The target is a bacterial malate dehydrogenase, or possibly one domain of it.

Target sequence: MILAHSAVSTNTPQEGSPLSLVLNILNRFPTFVRQLKRRYNGRAPLEVNDEYDVQDLIYALLTLHFNDIRAEEYTPSFAGAASRQDFLLKKEKIVIEVKKTRESLGAGKVGGELLIDMARYRAHQDCDTLILFVYDPDCYINNPLGVKTDLESKDAEGKVKVVIAQF

Starting binder, a minibinder of 82 residues: QAASASEVVRETAQLLENPDEDDDVEPFLDIIVEIVRRRRRFGRRSRRSRRRFLQRRPRPFRRFRRRFQRLLRRWARRRRRR

Predicted starting complex, target first:
């Protein structure tokens, strides 16, 4: 079933790198969600229903591998509005922004929010790589590869990686 | 830095794709659930409380990480022996 093999092989960071590790975790995120719904021996499922649930599970998966995870830290912006980054892997200089699609937050609105994130992090000294993770279990995004390609093409420095995880 | 972590991720992926039995993954999922539940319990009141919890208590999650890694290494050794 696993799609990650083909997608990872074409534009893959070096194997064993922190970036490849994070991307592997995020690409397998739906598998973790499915396994957590389907527990054996009387274990209660862990529900992942909203974006906070997604963030909580991502945090748990990251903390098994990384020591210095800064979560929900305040990041000033030039637009006069402060914003909060979801995760910063401080030593690795990887920022992860998390979205979960829903009925009122579909492909167009998510795309707009991601473009704002890309602009905000362009000059950020603690950010060598910005990962934009979108959990879309209900497939509100019809063309995930097209959205990924389109957004990544707007970043000439190659700092942005888009992961859209469907079910 | 992440070299040992990359082995853990590779072994986790192998476990998820090729469990010897359907319940082989359950002890690993138990650890993940415990981390999530602890994060939720200590951050229930506000985001600020959750942030302070994460910055002040990294040691409890390091124990979960060590436990997870020990389980993966045992699973990998068992699989190699068949």
């Amino acid at each position: 079933m696993i799609l990650a093999h083909s997608a990872v092989s074409t534009n893959t960071p070096q194997e064993g790198s922190p970036l490849s590790l994070v991307l592997n975790i995020l690409n397998r995120f739906p598998t973790f969600v499915r396994q957590l719904k389907r527990r054996y021996n009387g274990r209660a499922p862990l529900e992942v229903n909203d974006e906070y649930d997604v963030q909580d599970l991502i945090y748990a998966l990251l903390t098994l591998h990384f020591n210095d995870i800064r979560a929900e830290e305040y990041t000033p912006s030039f637009a006069g509005a402060a914003s909060r980054q979801d995760f910063l892997l401080k030593k690795e200089k990887i920022v992860i922004e998390v979205k979960k699609t829903r009925e009122s937050l579909g492909a167009g609105k998510v795309g707009g929010e991601l473009l704002i994130d890309m602009a905000r992090y362009r000059a950020h000294q603690d950010c060598d790589t910005l990962i934009l993770f979108v959990y879309d279990p209900d497939c509100y995004i019809n063309n995930p590869l097209g959205v990924k390609t389109d957004l990544e093409s707007k970043d000439a420095e190659g700092k942005v990686k888009v992961v859209i995880a469907q079910f | 830095q992440a070299a040992s972590a990359s082995e853990v991720v590779r072994e986790t992926a192998q476990l998820l794709e090729n469990p010897d039995e359907d319940d082989d993954v359950e002890p690993f999922l138990d650890i993940i659930v415990e981390i999530v539940r602890r994060r939720r319990r200590f951050g229930r009141r506000s985001r600020r409380s959750r942030r302070r919890f994460l910055q002040r208590r990294p040691r409890p999650f390091r124990r979960f990480r060590r436990r997870f890694q020990r389980l993966l290494r045992r699973w990998a050794r068992r699989r190699r022996r068949r």

The site is mostly helical. It combines nonpolar target side chains, including Phe32, Leu46, Leu61 and Leu64, with charged ones such as Arg28, Arg39, Arg43 and Asp56. All structures and binding effects here are computed, not measured. Each step alters the parent, meaning the best design so far.

## Step 1

Q: Does Arg52→Ala make this binder stickier to the target?

A: No, it is predicted to be about equally sticky. Neither side chain at this helix 3 position makes steady contact with the target, so the arginine appears dispensable. The parent stays.

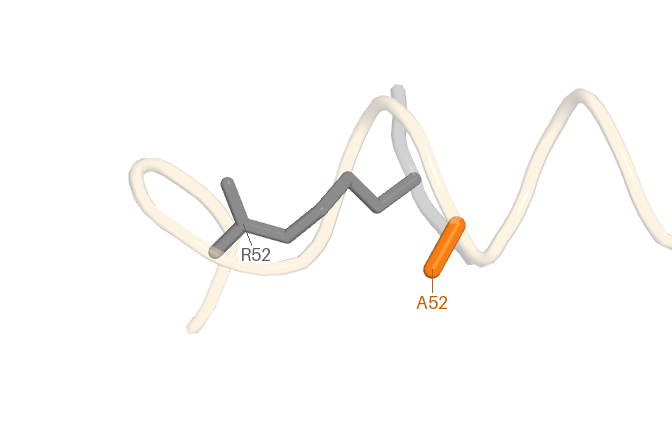
Arg52→Ala, old side chain gray and new orange, with no target residue (blue in the close-ups) near enough to draw. Only one of the repeated predictions is pictured each time, with dashes for its possible hydrogen bonds; the description keeps to bonds found in a majority of the models.

## Step 2

Q: Ile35→Val would impair recognition of the target. True?

A: Not true; predicted recognition stays steady. In helix 2, isoleucine lies against target Tyr59, Ala60, Thr63 and Leu64. Valine, one carbon smaller, keeps only Ala60, but binder Ile31 now reaches Leu64 and may compensate. The parent is unchanged.

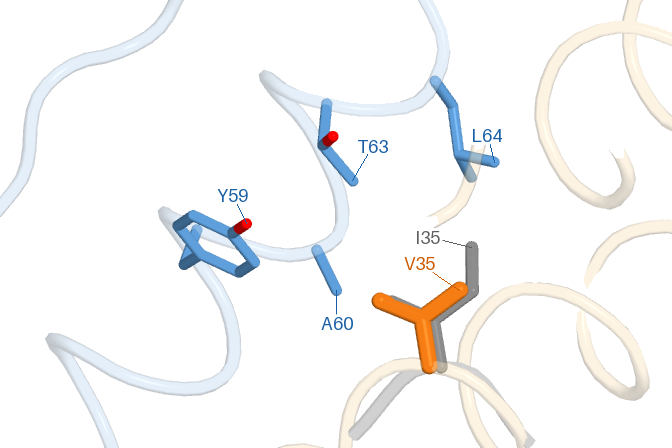
Ile35→Val beside target Tyr59, Ala60, Thr63 and Leu64.

## Step 3

Q: Do Glu17→Tyr, Ile35→Asn and Arg50→His together reduce binding?

A: Yes, predicted binding falls sharply, and the variant has no reliable placement. In the parent, Glu17 of helix 1 forms a salt bridge with target Arg28, and Arg50 of helix 3 with target Asp56. Both charges go, while polar asparagine enters a largely nonpolar patch. Any of these could matter, and none is kept.

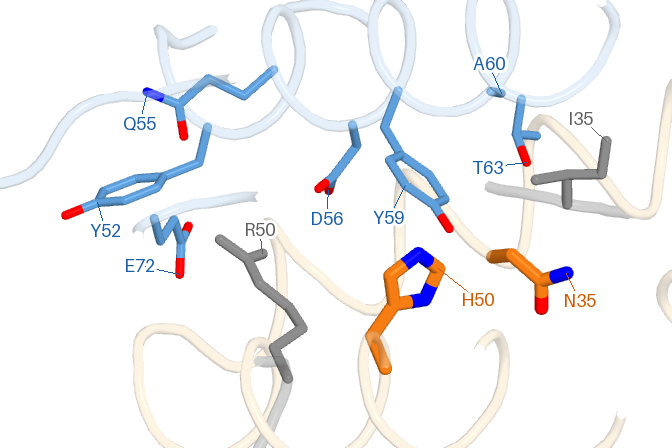
Ile35→Asn and Arg50→His overlaid on the parent's pose, near target Asp56, Tyr59 and Thr63.

## Step 4

Q: Judge the Gln14→Glu variant: does binding drop?

A: No, it is expected to hold steady. This helix 1 position has no lasting target contact before or after. Elsewhere, binder Arg50 loses its bridge to target Asp56 and approaches the like-charged target Arg84, suggesting that this bridge is not essential. We keep the parent.

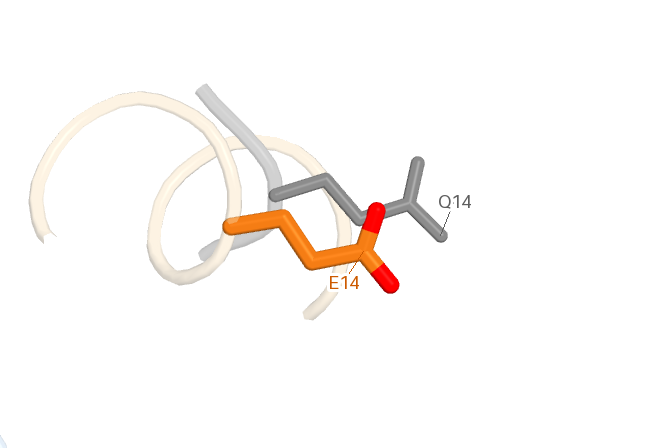
Gln14→Glu, with no target residue close enough to show.

## Step 5

Q: Do Leu16→Ser, Val36→Met and Leu54→Ile make the binder stickier?

A: No, it is predicted to be less sticky. Small, polar serine in helix 1 gives up leucine's contacts with target Thr31 and Phe32, and position 54 in helix 3 leaves target Tyr59. Methionine in helix 2 adds target Leu57 to Leu46 and Asp56, but the binder shifts. Lost nonpolar packing is a plausible cause, and the parent stays.

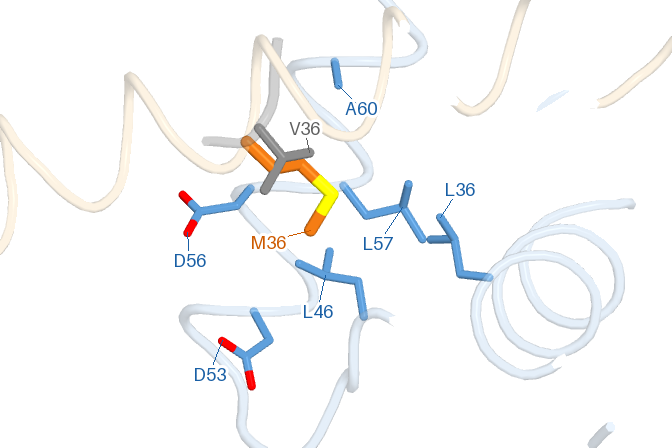
Val36→Met among target Leu36, Leu46, Asp56 and Leu57.

## Step 6

Q: Asp22→Phe, Asp23→Asn and Ile32→Trp would impair recognition. True?

A: True, predicted recognition is badly impaired, and no dependable bound arrangement emerges. The two loop aspartates sit by target Tyr40, Asp23 only grazing it. Ile32 in helix 2 nestles against target Phe32 and Leu61, where tryptophan may be too bulky, though its effect is not isolated. All three are discarded.

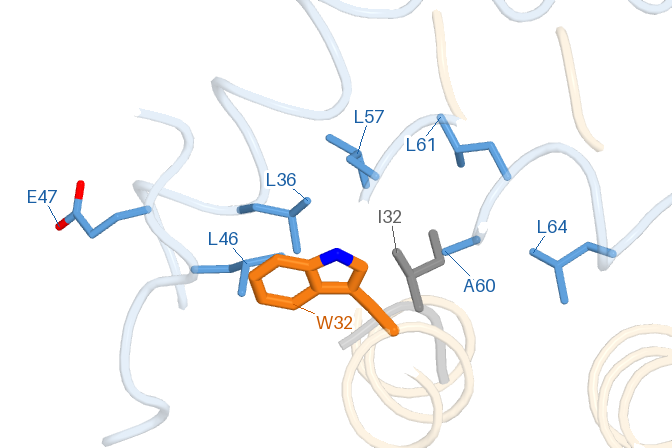
Ile32→Trp overlaid on the parent's pose, near target Leu36, Leu57, Leu61 and Leu64.

## Step 7

Q: Do Arg37→Pro, Arg40→Lys and Arg65→Met reduce binding?

A: Yes, greatly in the prediction, which cannot place the binder with confidence. Arg37 hardly meets the target, but proline there could disrupt helix 2. Lysine keeps the charge of Arg40, which bridges target Asp53 and Asp56, with fewer hydrogen-bonding options. Methionine in helix 4 cannot replace Arg65's hydrogen bonds to target Asn67 and the Phe66 backbone. The causes cannot be separated, and the parent stands.

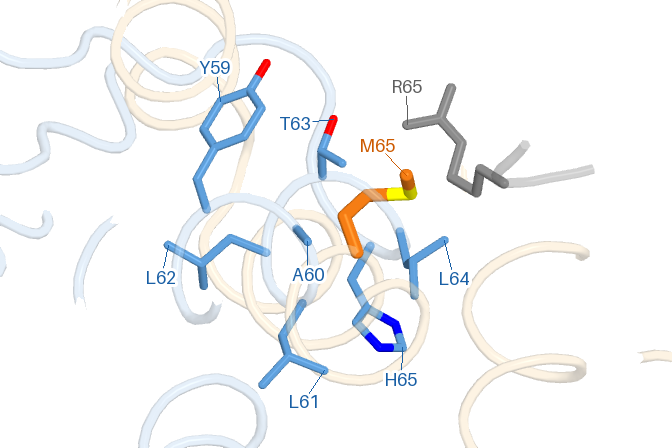
Arg65→Met overlaid on the parent's pose, near target Thr63, Leu64 and His65.

## Step 8

Q: Judge the variant with Ala5→Glu, Ile32→Leu and Arg65→His: does binding drop?

A: No, computed binding holds, although the binder moves. Position 5 in helix 1 remains peripheral. Leucine keeps target Phe32 and Leu61 and adds Ala60, so a similarly sized nonpolar residue seems acceptable. Histidine trades arginine's hydrogen bonds for packing against target Thr63 and Asn67, and binder Glu17 loses its salt bridge. Gains and losses may cancel; nothing is carried forward.

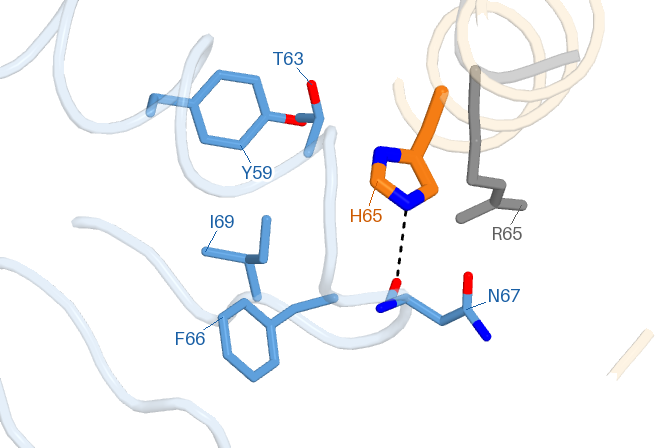
Arg65→His near target Thr63, Phe66 and Asn67, with the parent laid onto the new pose.

## Step 9

Q: Do Glu26→Phe, Ile35→Leu and Arg62→Tyr make the binder stickier?

A: No, it is predicted to be far less sticky. Glu26 in helix 2 forms salt bridges with target Arg39 and Arg43 and a hydrogen bond to the target Tyr40 backbone. Uncharged phenylalanine holds no steady contact, and the pose changes. Leu35 retains only target Ala60 and Leu64, while position 62 in helix 4 stays off the interface. Losing the glutamate's network is the likeliest explanation. The parent remains.

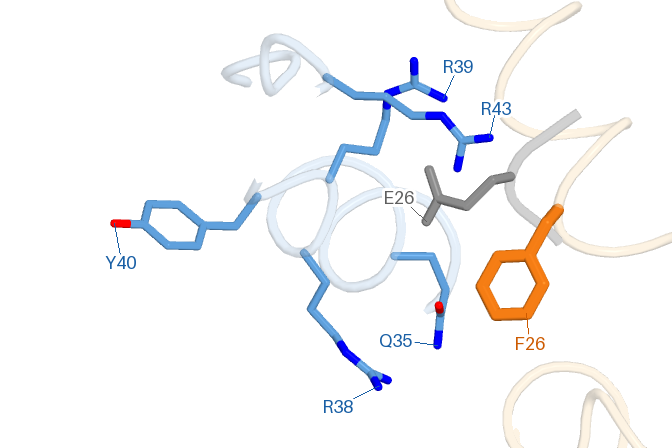
Glu26→Phe beside target Arg39, Tyr40 and Arg43.

## Step 10

Q: Ala5→Pro would impair recognition. True?

A: Not true; modelled recognition is about the same. Both residues merely brush target Leu21 and His65. Proline is often tolerated in a helix's first turn, which may explain the lack of harm. The substitution is not kept.

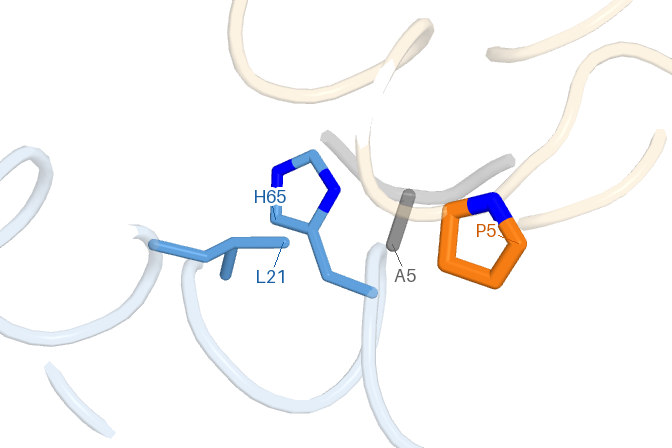
Ala5→Pro near target Leu21 and His65.

## Step 11

Q: Do Ser6→Ala, Ala13→Leu and Arg65→Gln reduce binding?

A: No, they increase predicted binding. In helix 1, Ala13 touches only target Arg28, whereas leucine also reaches Asn24 and Phe32, plausibly burying more nonpolar surface. Position 6 loosens its contact with target Gly16. Glutamine keeps arginine's contact with target Leu64 and hydrogen bond to Asn67, and bonds to the backbone of Thr63 instead of Phe66. The credit belongs to the three together, and this becomes the parent.

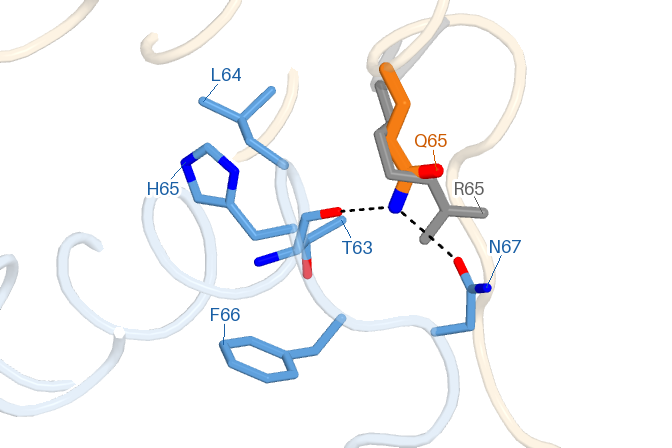
Arg65→Gln beside target Thr63, Leu64, Phe66 and Asn67.

## Step 12

Q: Judge the Leu16→Val variant: does binding drop?

A: No, it is predicted to climb. In this parent, Leu16 rests on target Phe32 and makes a backbone hydrogen bond to target Gln35. Valine keeps both and regains target Thr31, a contact lost in step 11. A compact, still nonpolar side chain seems to fit well here, unlike the serine of step 5. This is the new parent.

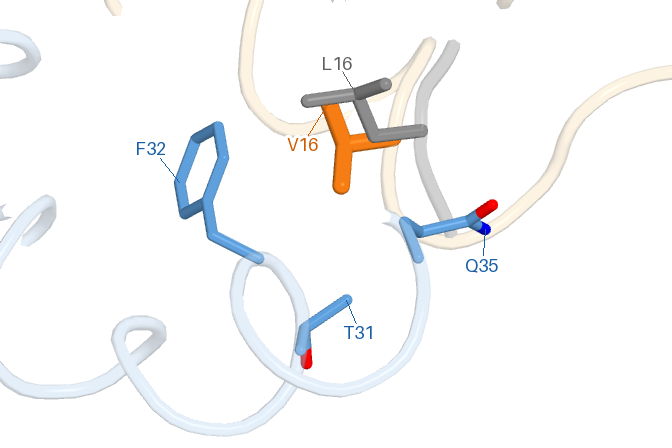
Leu16→Val against target Thr31, Phe32 and Gln35.

## Step 13

Q: Do Val33→Tyr, Ile35→Phe and Arg39→His make the binder stickier?

A: No, far less sticky by prediction. All three lie in helix 2. Tyrosine adds target Ala44 to Leu46, while phenylalanine loses target Leu64. Histidine forfeits binder Arg39's salt bridge to target Asp56 and its packing against Tyr59. The binder shifts, perhaps from crowding by the two aromatic rings combined with the lost charge. We keep the parent.

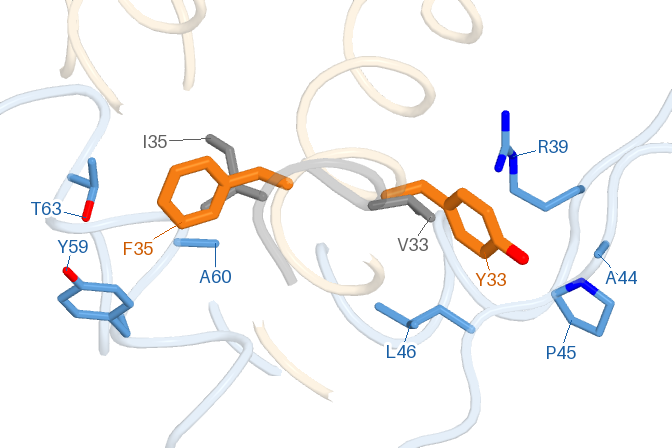
Ile35→Phe and Val33→Tyr near target Ala44, Leu46, Tyr59 and Thr63.

## Step 14

Q: Val25→Leu, Phe61→Ile and Trp75→Tyr would impair recognition. True?

A: Not true; recognition is expected to stay level. Leucine in helix 2 gains a contact with target Gln35, while isoleucine in the loop keeps target Thr63 but loses Tyr59. Position 75 in helix 4 has no steady contact either way. This looks like an even exchange, and the parent stays.

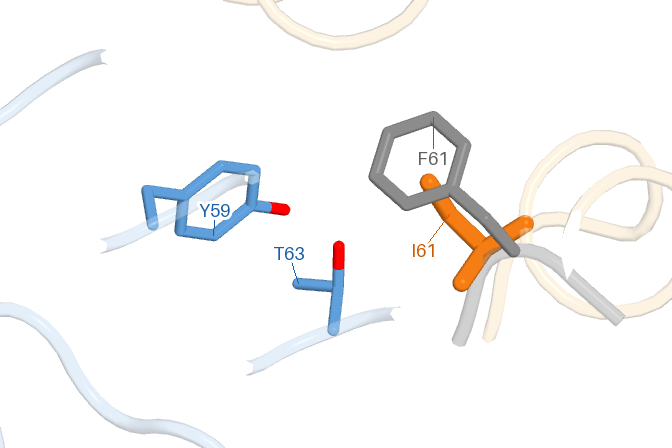
Phe61→Ile beside target Tyr59 and Thr63.

## Step 15

Q: Do Leu29→Ile, Ile35→Gln and Val36→Ala reduce binding?

A: Yes, the predicted reduction is large. Position 29 loses target Gln35 and Leu36, keeping only Arg39. The new glutamine hydrogen-bonds to target Thr63 but leaves Tyr59 and Leu64. Alanine scarcely reaches target Leu46, Asp56 and Leu57, where valine packs. New hydrogen bonds apparently cannot repay so much lost packing along helix 2, and the variant is dropped.

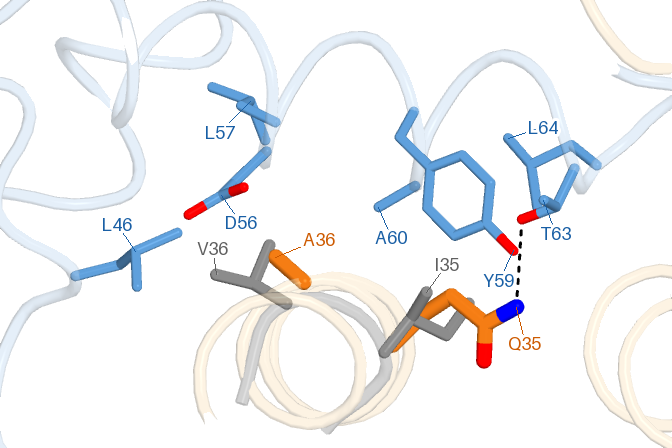
Ile35→Gln and Val36→Ala facing target Leu46, Leu57, Tyr59, Thr63 and Leu64.

## Step 16

Q: Judge the variant with Val9→Asn, Gln55→Arg and Gln65→Arg: does binding drop?

A: Yes, it is predicted to drop. In helix 1, asparagine gains hydrogen bonds to target Asn24 and the Leu21 backbone but loses Ile25, and burying a polar group may be costly. Position 55 in helix 3 stays out of contact. Arg65 keeps glutamine's contacts and adds a bond to the target Phe66 backbone, yet binder Ile35 loses target Thr63 and Leu64. No single cause is established, and the parent stays.

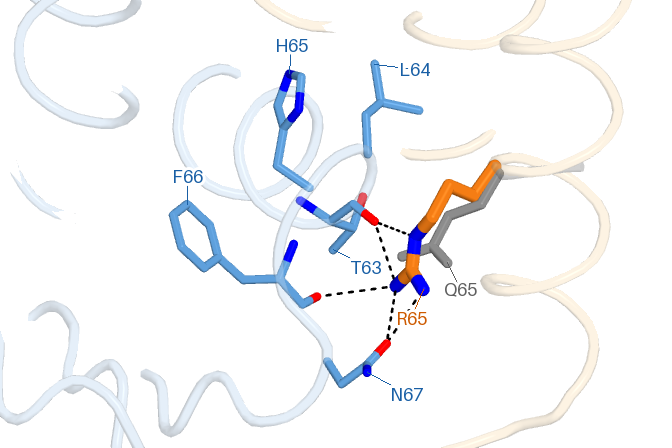
Gln65→Arg beside target Thr63, Leu64, Phe66 and Asn67.

## The resulting design

The best design comes from step 12 and carries Ser6→Ala, Ala13→Leu, Leu16→Val and Arg65→Gln. It is predicted to bind far better than the start, with a confidently modelled interface.

Final sequence: QAASAAEVVRETLQLVENPDEDDDVEPFLDIIVEIVRRRRRFGRRSRRSRRRFLQRRPRPFRRFQRRFQRLLRRWARRRRRR

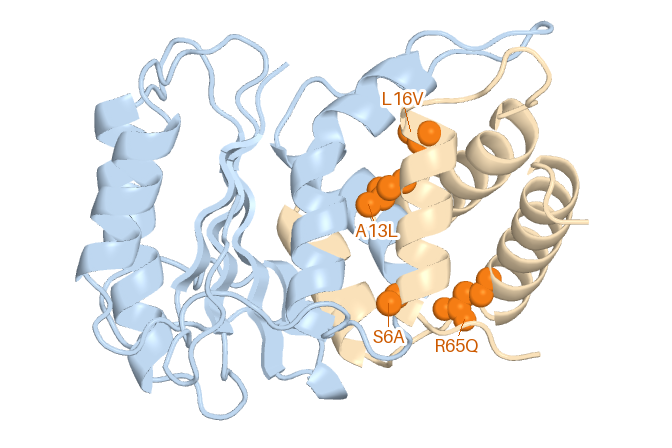
The final complex, target pale blue and binder pale orange, with side chains that differ from the start as orange spheres.

## What this target wants

The predictions favor aliphatic side chains on binder helix 1: Val9 against target Leu21 and Ile25, and Leu13 and Val16 around target Phe32. Only Val16 shows a gain in isolation. Binder Leu29, Ile32, Val33, Ile35 and Val36 continue this nonpolar face along helix 2, over target Leu36, Leu46, Leu61 and Leu64. Leucine at 32 or valine at 35 appears tolerable.

Around that face, the predictions favor complementary charges: binder Glu26 and Asp30 toward target Arg39 and Arg43, and binder Arg39 and Arg40 toward the target's Asp53 and Asp56 patch. Glutamine at binder position 65 suits target Thr63 and Asn67, while positions 5, 14 and 52 accept the changes tried.

The predictions disfavor polar or bulky aromatic residues in the nonpolar face, proline within helix 2, and removing the charge of binder Glu26 or Arg39, though each of these warnings rests on substitutions made in combination.